The target was an acylphosphatase from the PVC group of bacteria, a member of a family of small enzymes that hydrolyse acyl phosphates. The sequence used, which may be one domain of the protein, was: MKGHSKQHIRCIFHGRVQGVGFRYTTLHVAGRYDVAGHVRNMPDGTVELVAEGAPGEIEKFIAEVEKRMERYISHKTVERSNQIAGLEGFDIAF

The binder was a nanobody of 117 residues, numbered here sequentially along the chain, and it began as: QVQLQESGGGLVQPGGSLRLSCAASGSTLSNYDVGWYRQAPGKQRELVAAIGSGGNTVYADSVKGRFTISRDNAKNTVYLQMNSLKPEDTAVYYCTADSNTEPRRYWGQGTQVTVSS

Predicted structure:
């Protein structure tokens, strides 16, 4: 596989996901992978995670976040796209 | 509005210890995720440790086992206990408070930590 396209993914995590260190855990984990994007608390009590990068990197990143936070997550919804926004860096958003 | 005041910084020899405090006024920290960041001259600001309103903690790999973040809601204060300090830990340390109910982050003014023989 010579070509690898970047992917844009938006995850919404549901459950008891706010106030449990989800955003900071995600920020810490993001530093281990070649991904860009953000994580933020949504007004409805969910957590939004946006990531751009190689699909394999994104999958590893999200899997590690889910593993660390699994006791708090009831489910997630996922949207994937090849339309890249060109995000740089990873941080907590507001 | 939340105002954050860091204290406890200073000059310390390698191997020494310091305890930083982040005291809040204007609102209680019990509903905030609180983070400690640091920035050395010429470097980007980086997360050091964080504690969620529910008590979960996160540490940068470079400080795991040496630093401990804790929260005392009765005193409206978050602490960073820094043990086994190294010259690489030299930086200005900032605390932040991230609201769970508003899209806001509050920053302290910073406290200098210098680790030098």
């Amino acid at each position: 596989m010579k070509g690898h396209s970047k992917q844009h993914i938006r995850c919404i995590f549901h459950g008891r996901v706010q106030g449990v260190g989800f955003r900071y855990t995600t920020l810490h984990v993001a530093g281990r992978y070649d991904v860009a994007g953000h994580v933020r608390n949504m007004p409805d009590g969910t957590v939004e995670l946006v990531a751009e990068g190689a699909p394999g990197e994104i999958e590893k990143f999200i899997a590690e976040v889910e593993k660390r936070m699994e006791r708090y997550i009831s489910h997630k919804t996922v949207e994937r796209s090849n339309q890249i926004a060109g995000l740089e860096g990873f941080d907590i958003a507001f | 509005q939340v105002q954050l005041q860091e204290s406890g910084g200073g000059l310390v020899q390698p191997g020494g210890s310091l305890r930083l405090s982040c005291a809040a006024s204007g609102s209680t920290l019990s509903n905030y995720d609180v983070g400690w960041y640091r920035q050395a001259p010429g470097k980007q600001r980086e997360l050091v440790a964080a504690i969620g309103s529910g008590g979960n903690t996160v540490y940068a790999d470079s400080v795991k086992g040496r630093f401990t973040i804790s929260r005392d809601n009765a005193k409206n204060t978050v602490y960073l206990q820094m043990n086994s300090l190294k010259p690489e830990d030299t930086a200005v340390y900032y605390c932040t408070a991230d609201s769970n109910t508003e899209p806001r982050r509050y920053w302290g003014q910073g406290t200098q930590v210098t680790v030098s023989s």

The site comprised a loop from Q18 to G21, a helical stretch bearing R23, Y24, T25, L27, H28 and R32, and the nearby N41, Y72, D91, I92 and F94. In the starting design, the binder's CDR2 lay along the loop and helix, its CDR3 reached toward N41 and F94, and residues from CDR1, CDR2, CDR3 and the framework surrounded the target's Y24. All structures and binding effects described here came from calculation rather than experiment.

In the first step, the R104K variant was predicted to bind about as well as the starting design. This CDR3 position only grazed the target's F94, whether it held arginine or lysine. Exchanging one long, positive side chain for another at the edge of the site apparently mattered little, and R104 was kept.

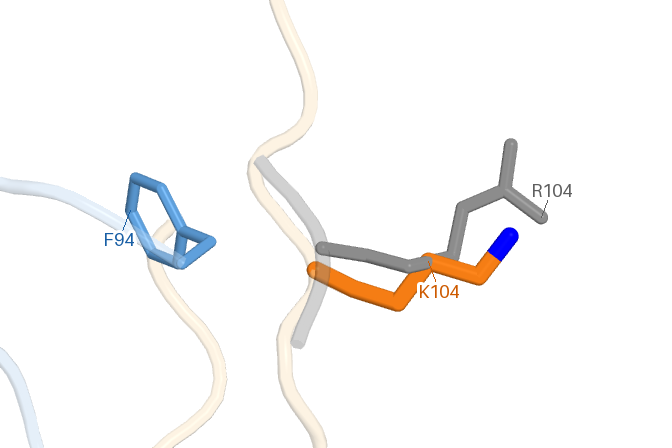
R104K near the target's F94, with the old side chain in gray, the new one in orange and the target's residues in blue. These views use one predicted model apiece and draw its polar contacts as dashes; the discussion ignores those that don't recur across predictions.

Our calculations indicated that G35D strongly disfavored complex formation. The binder's G35, in CDR1, had made only marginal contact with the target's Y24, and the variant could not be placed reliably on the target. A charged side chain may have found neither room nor a partner beside the aromatic ring. The glycine stayed.

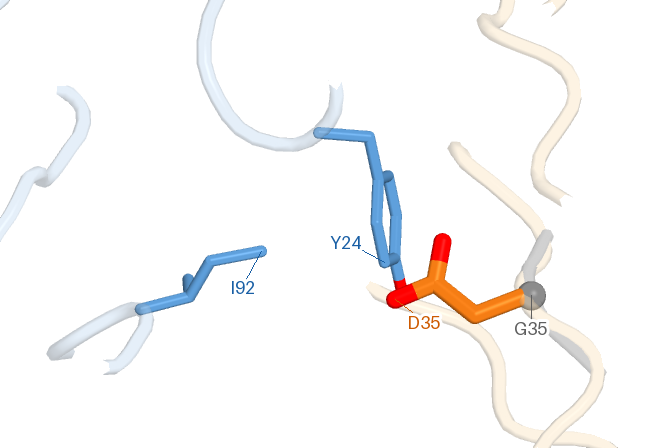
G35D, laid onto the earlier design's pose, with the target's Y24 and I92.

Introducing G52Y brought a large decline in predicted binding. The original CDR2 glycine lay just within reach of the target's G19, whereas with tyrosine no dependable binding arrangement emerged. The ring was probably too bulky for a position so close to the target's loop, and the mutation was dropped.

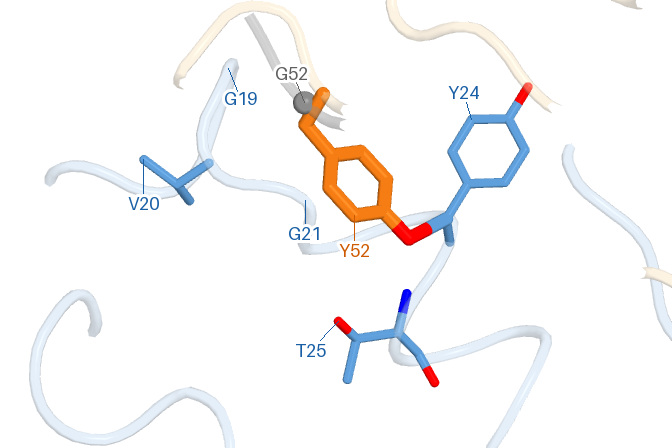
G52Y with the target's G19, V20, G21, Y24 and T25.

When S53T was applied, the modelled strength of binding persisted essentially unchanged. Serine and threonine at this CDR2 position each formed a hydrogen bond to the backbone of the target's G19. Threonine retained the hydroxyl group, and its extra methyl seemed to add nothing, so it was not adopted.

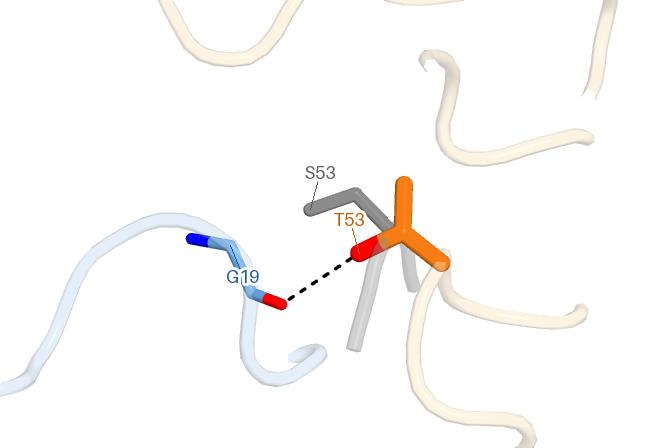
S53T beside the target's G19.

V34I seemed to leave the predicted affinity intact. Like the valine before it, this CDR1 isoleucine scarcely met the target's Y24. Such a side chain usually points into the nanobody's core, which could explain the indifference to a slightly larger one. The starting design remained the best so far.

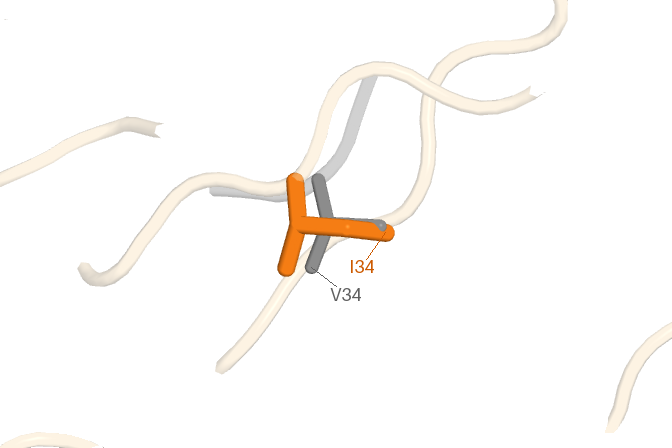
V34I, with no target residue close enough to be drawn.

Next to the best design so far, the D33T variant was predicted to bind far worse. In CDR1, D33 had formed a salt bridge with the target's R23 while resting against Y24. The threonine variant yielded no trustworthy complex and was discarded. A neutral hydroxyl was presumably a poor substitute for a carboxylate facing arginine.

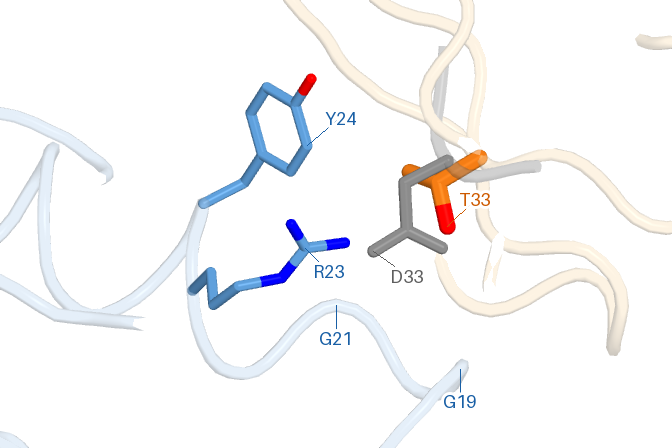
D33T with the target's G19, G21, R23 and Y24.

The calculations showed D33L to be highly unfavorable to complex formation, and it too was set aside. Leucine resembles aspartate in its branching and might have lain against the target's Y24, but it could not pair with R23. The binder's placement again became uncertain, suggesting that shape and hydrophobicity could not replace the charge.

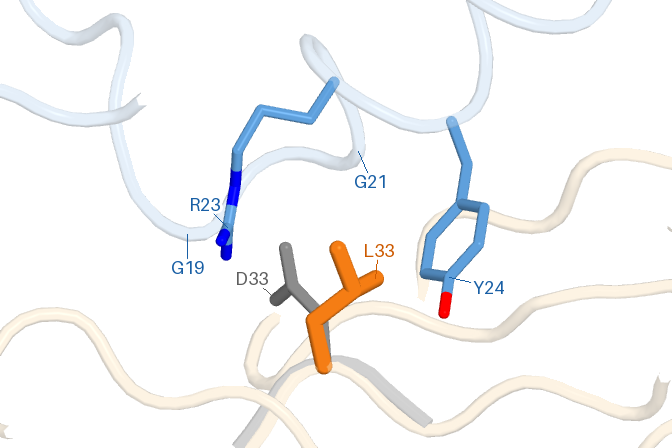
D33L with the target's G19, G21, R23 and Y24.

Introducing Y59L produced no real shift in predicted binding. The backbone of this CDR2 residue had been hydrogen-bonded to the target's H28, which the leucine variant merely brushed. Elsewhere, the binder's N100 lost its hydrogen bond to the target's N41. Neither bond, nor the tyrosine ring, appeared essential, but with nothing gained Y59 was retained.

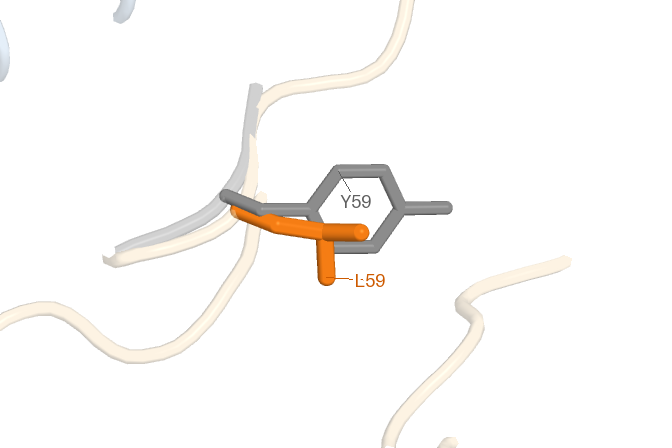
Y59L, with no target residue near enough to be shown.

With V58G applied, the modelled association weakened sharply. The CDR2 valine had nestled among Y24, T25 and H28 on the target's helix, and without it no reliable complex was found. Glycine likely left that hydrophobic contact unfilled and may also have loosened the binder's backbone. The mutation was rejected.

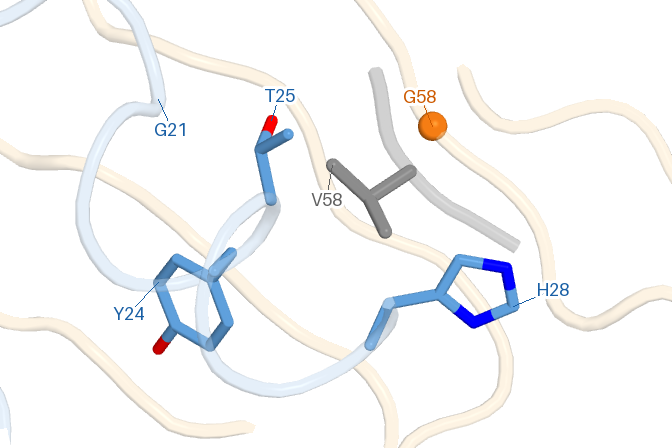
V58G with the target's G21, Y24, T25 and H28.

V58N appeared to diminish the predicted affinity, though less severely. Asparagine formed a hydrogen bond to the target's T25 but gave up the valine's close fit against Y24, T25 and H28. Taken with the glycine result, this suggested that nonpolar bulk was worth more here than a polar bond, and V58 stayed.

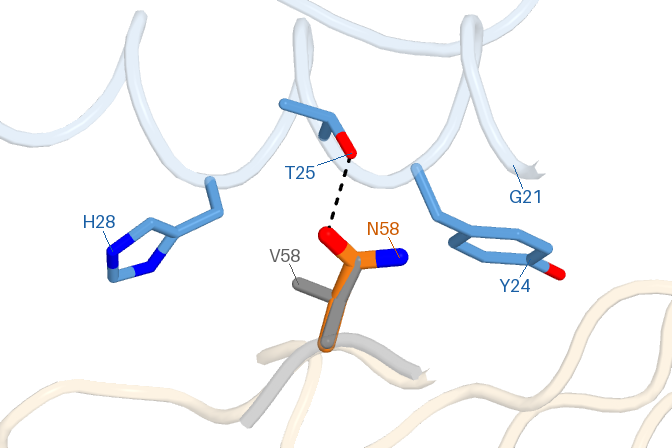
V58N with the target's G21, Y24, T25 and H28.

Compared with the best design so far, the D98M variant was predicted to bind better, and it was carried forward. The CDR3 aspartate had been hydrogen-bonded to the target's Y24 and had lain against Y24 and F94. Methionine gave up the bond but extended the packing to R23 and I92. A flexible, nonpolar chain plausibly suited this largely hydrophobic patch better than a carboxylate, which is costly to strip of water.

The neighboring CDR3 contacts shifted as well. The binder's T96 lost its hydrogen bond to Y24, and the backbone of S99 gained one to R23. N100 exchanged its earlier bonds to R23 and N41 for contact with Q18 and a bond from its own backbone to N41. Part of the benefit may have come from this rearrangement.

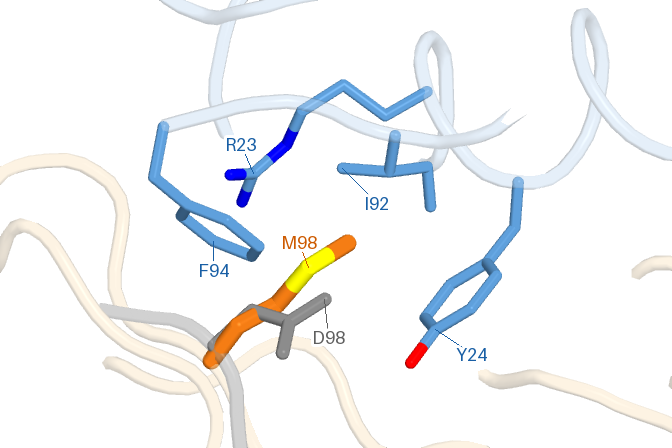
D98M with the target's R23, Y24, I92 and F94.

Our calculations indicated that G54L, made on the D98M design, was about neutral toward complex formation. This CDR2 position kept its backbone-to-backbone hydrogen bond with the target's G19, and leucine added some packing against the same residue. The added contact brought no evident advantage, so the glycine was kept.

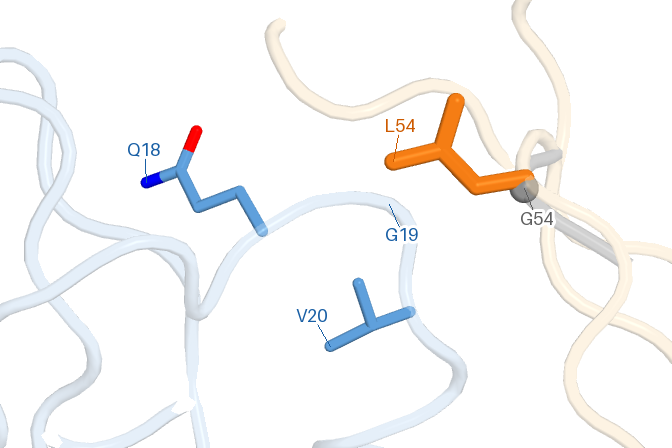
G54L with the target's Q18, G19 and V20.

Introducing S53Q gave an improvement in predicted binding, and the variant became the best design so far. Glutamine lay against the target's G19 instead of hydrogen-bonding to its backbone as serine had, and the binder's N56 lost its bond to the target's Y72. The longer side chain may have covered the loop better than serine or threonine, although the contacts alone did not clearly explain the gain.

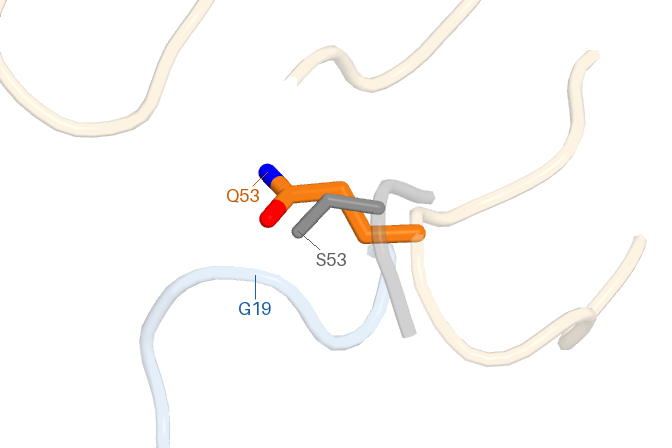
S53Q beside the target's G19.

When D33P was applied to the design carrying S53Q and D98M, the computed binding weakened greatly. The aspartate had still been paired with the target's R23 and in contact with Y24, while the proline variant had no credible placement and was abandoned. Proline may have distorted CDR1, but the loss of negative charge was the feature it shared with threonine and leucine.

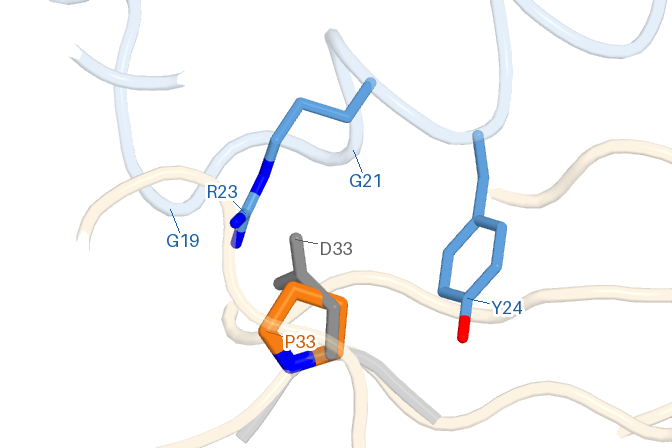
D33P, laid onto the earlier design's pose, with the target's G19, G21, R23 and Y24.

G52A seemed to enhance the predicted affinity and was adopted. In the best design so far, this CDR2 glycine had only skimmed the target's G21, whereas alanine sat against V20. Hydrogen bonds seen in the starting design also reappeared, from the binder's G54 to G19 and from N56 to Y72. The contrast with tyrosine suggested a small space that a methyl group could fill but a ring would overcrowd.

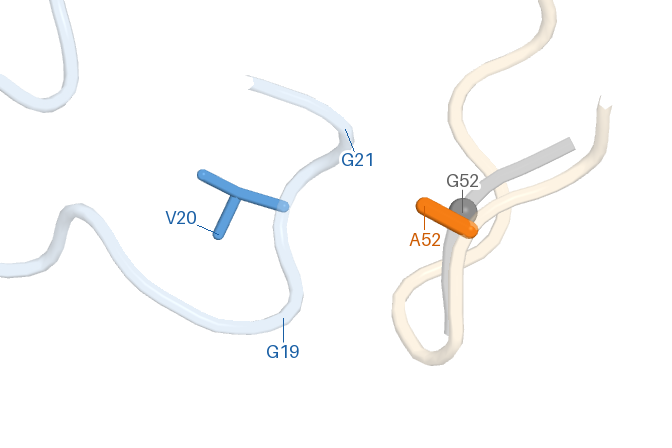
G52A with the target's G19, V20 and G21.

Next to the best design so far, which now included G52A, the S99L variant was predicted to bind worse and was not kept. This CDR3 residue bonded to the target's R23 through its backbone both before and after, and leucine added no contact of its own. In CDR2, N56 gained packing against the target's V20 while Q53 lost its contact with G19. A subtle shift of the binder may have been responsible, but the cause remained unclear.

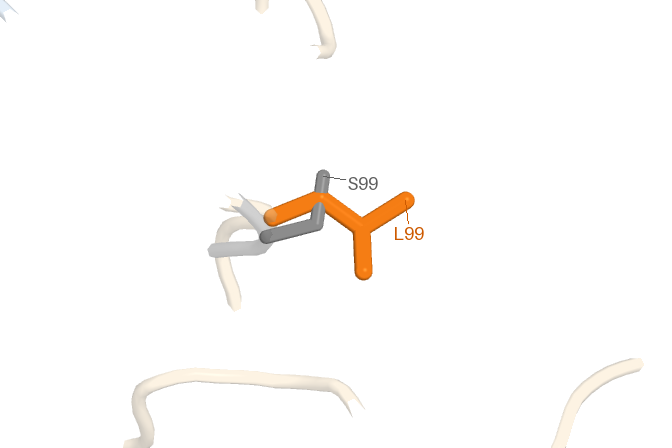
S99L, with no target residue within drawing distance.

The best design overall combined G52A, S53Q and D98M. It was predicted to bind far better than the starting design, and its interface was modelled with confidence. Its sequence was: QVQLQESGGGLVQPGGSLRLSCAASGSTLSNYDVGWYRQAPGKQRELVAAIAQGGNTVYADSVKGRFTISRDNAKNTVYLQMNSLKPEDTAVYYCTAMSNTEPRRYWGQGTQVTVSS

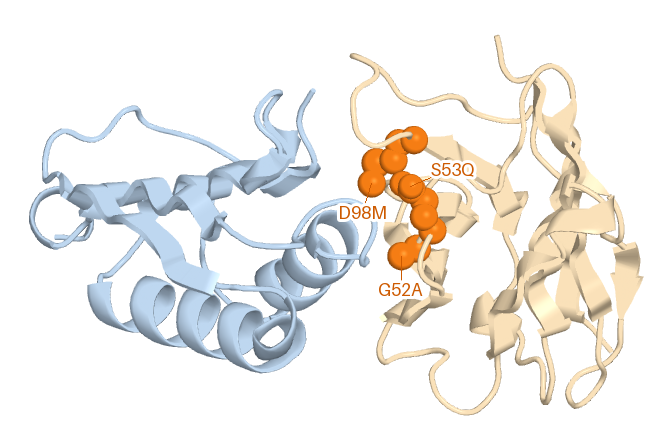
The final complex, with the target in pale blue, the binder in pale orange and the side chains that differ from the start as orange spheres.

Taken together, the predictions favored a binder that enclosed the target's Y24 and offered a negative charge to R23. The binder's D33 served both purposes, and none of the neutral replacements tried was tolerated. A compact nonpolar side chain was preferred at binder position 58, against Y24, T25 and H28, and a longer, flexible one at 98, against R23, Y24, I92 and F94. Beside the target's G19 and V20, alanine was favored at binder position 52 and glutamine at 53. The final model also had the binder's Y37, L47 and A50 around Y24, with salt bridges from D61 to the target's R32 and from R105 to its D91, although these positions were never varied.

The substitutions tried at binder positions 34, 54, 59 and 104 made little computed difference. The predictions argued against removing the charge at 33, placing aspartate at 35 or a large ring at 52, stripping away the side chain at 58 or making it polar, and replacing the serine at 99 with leucine.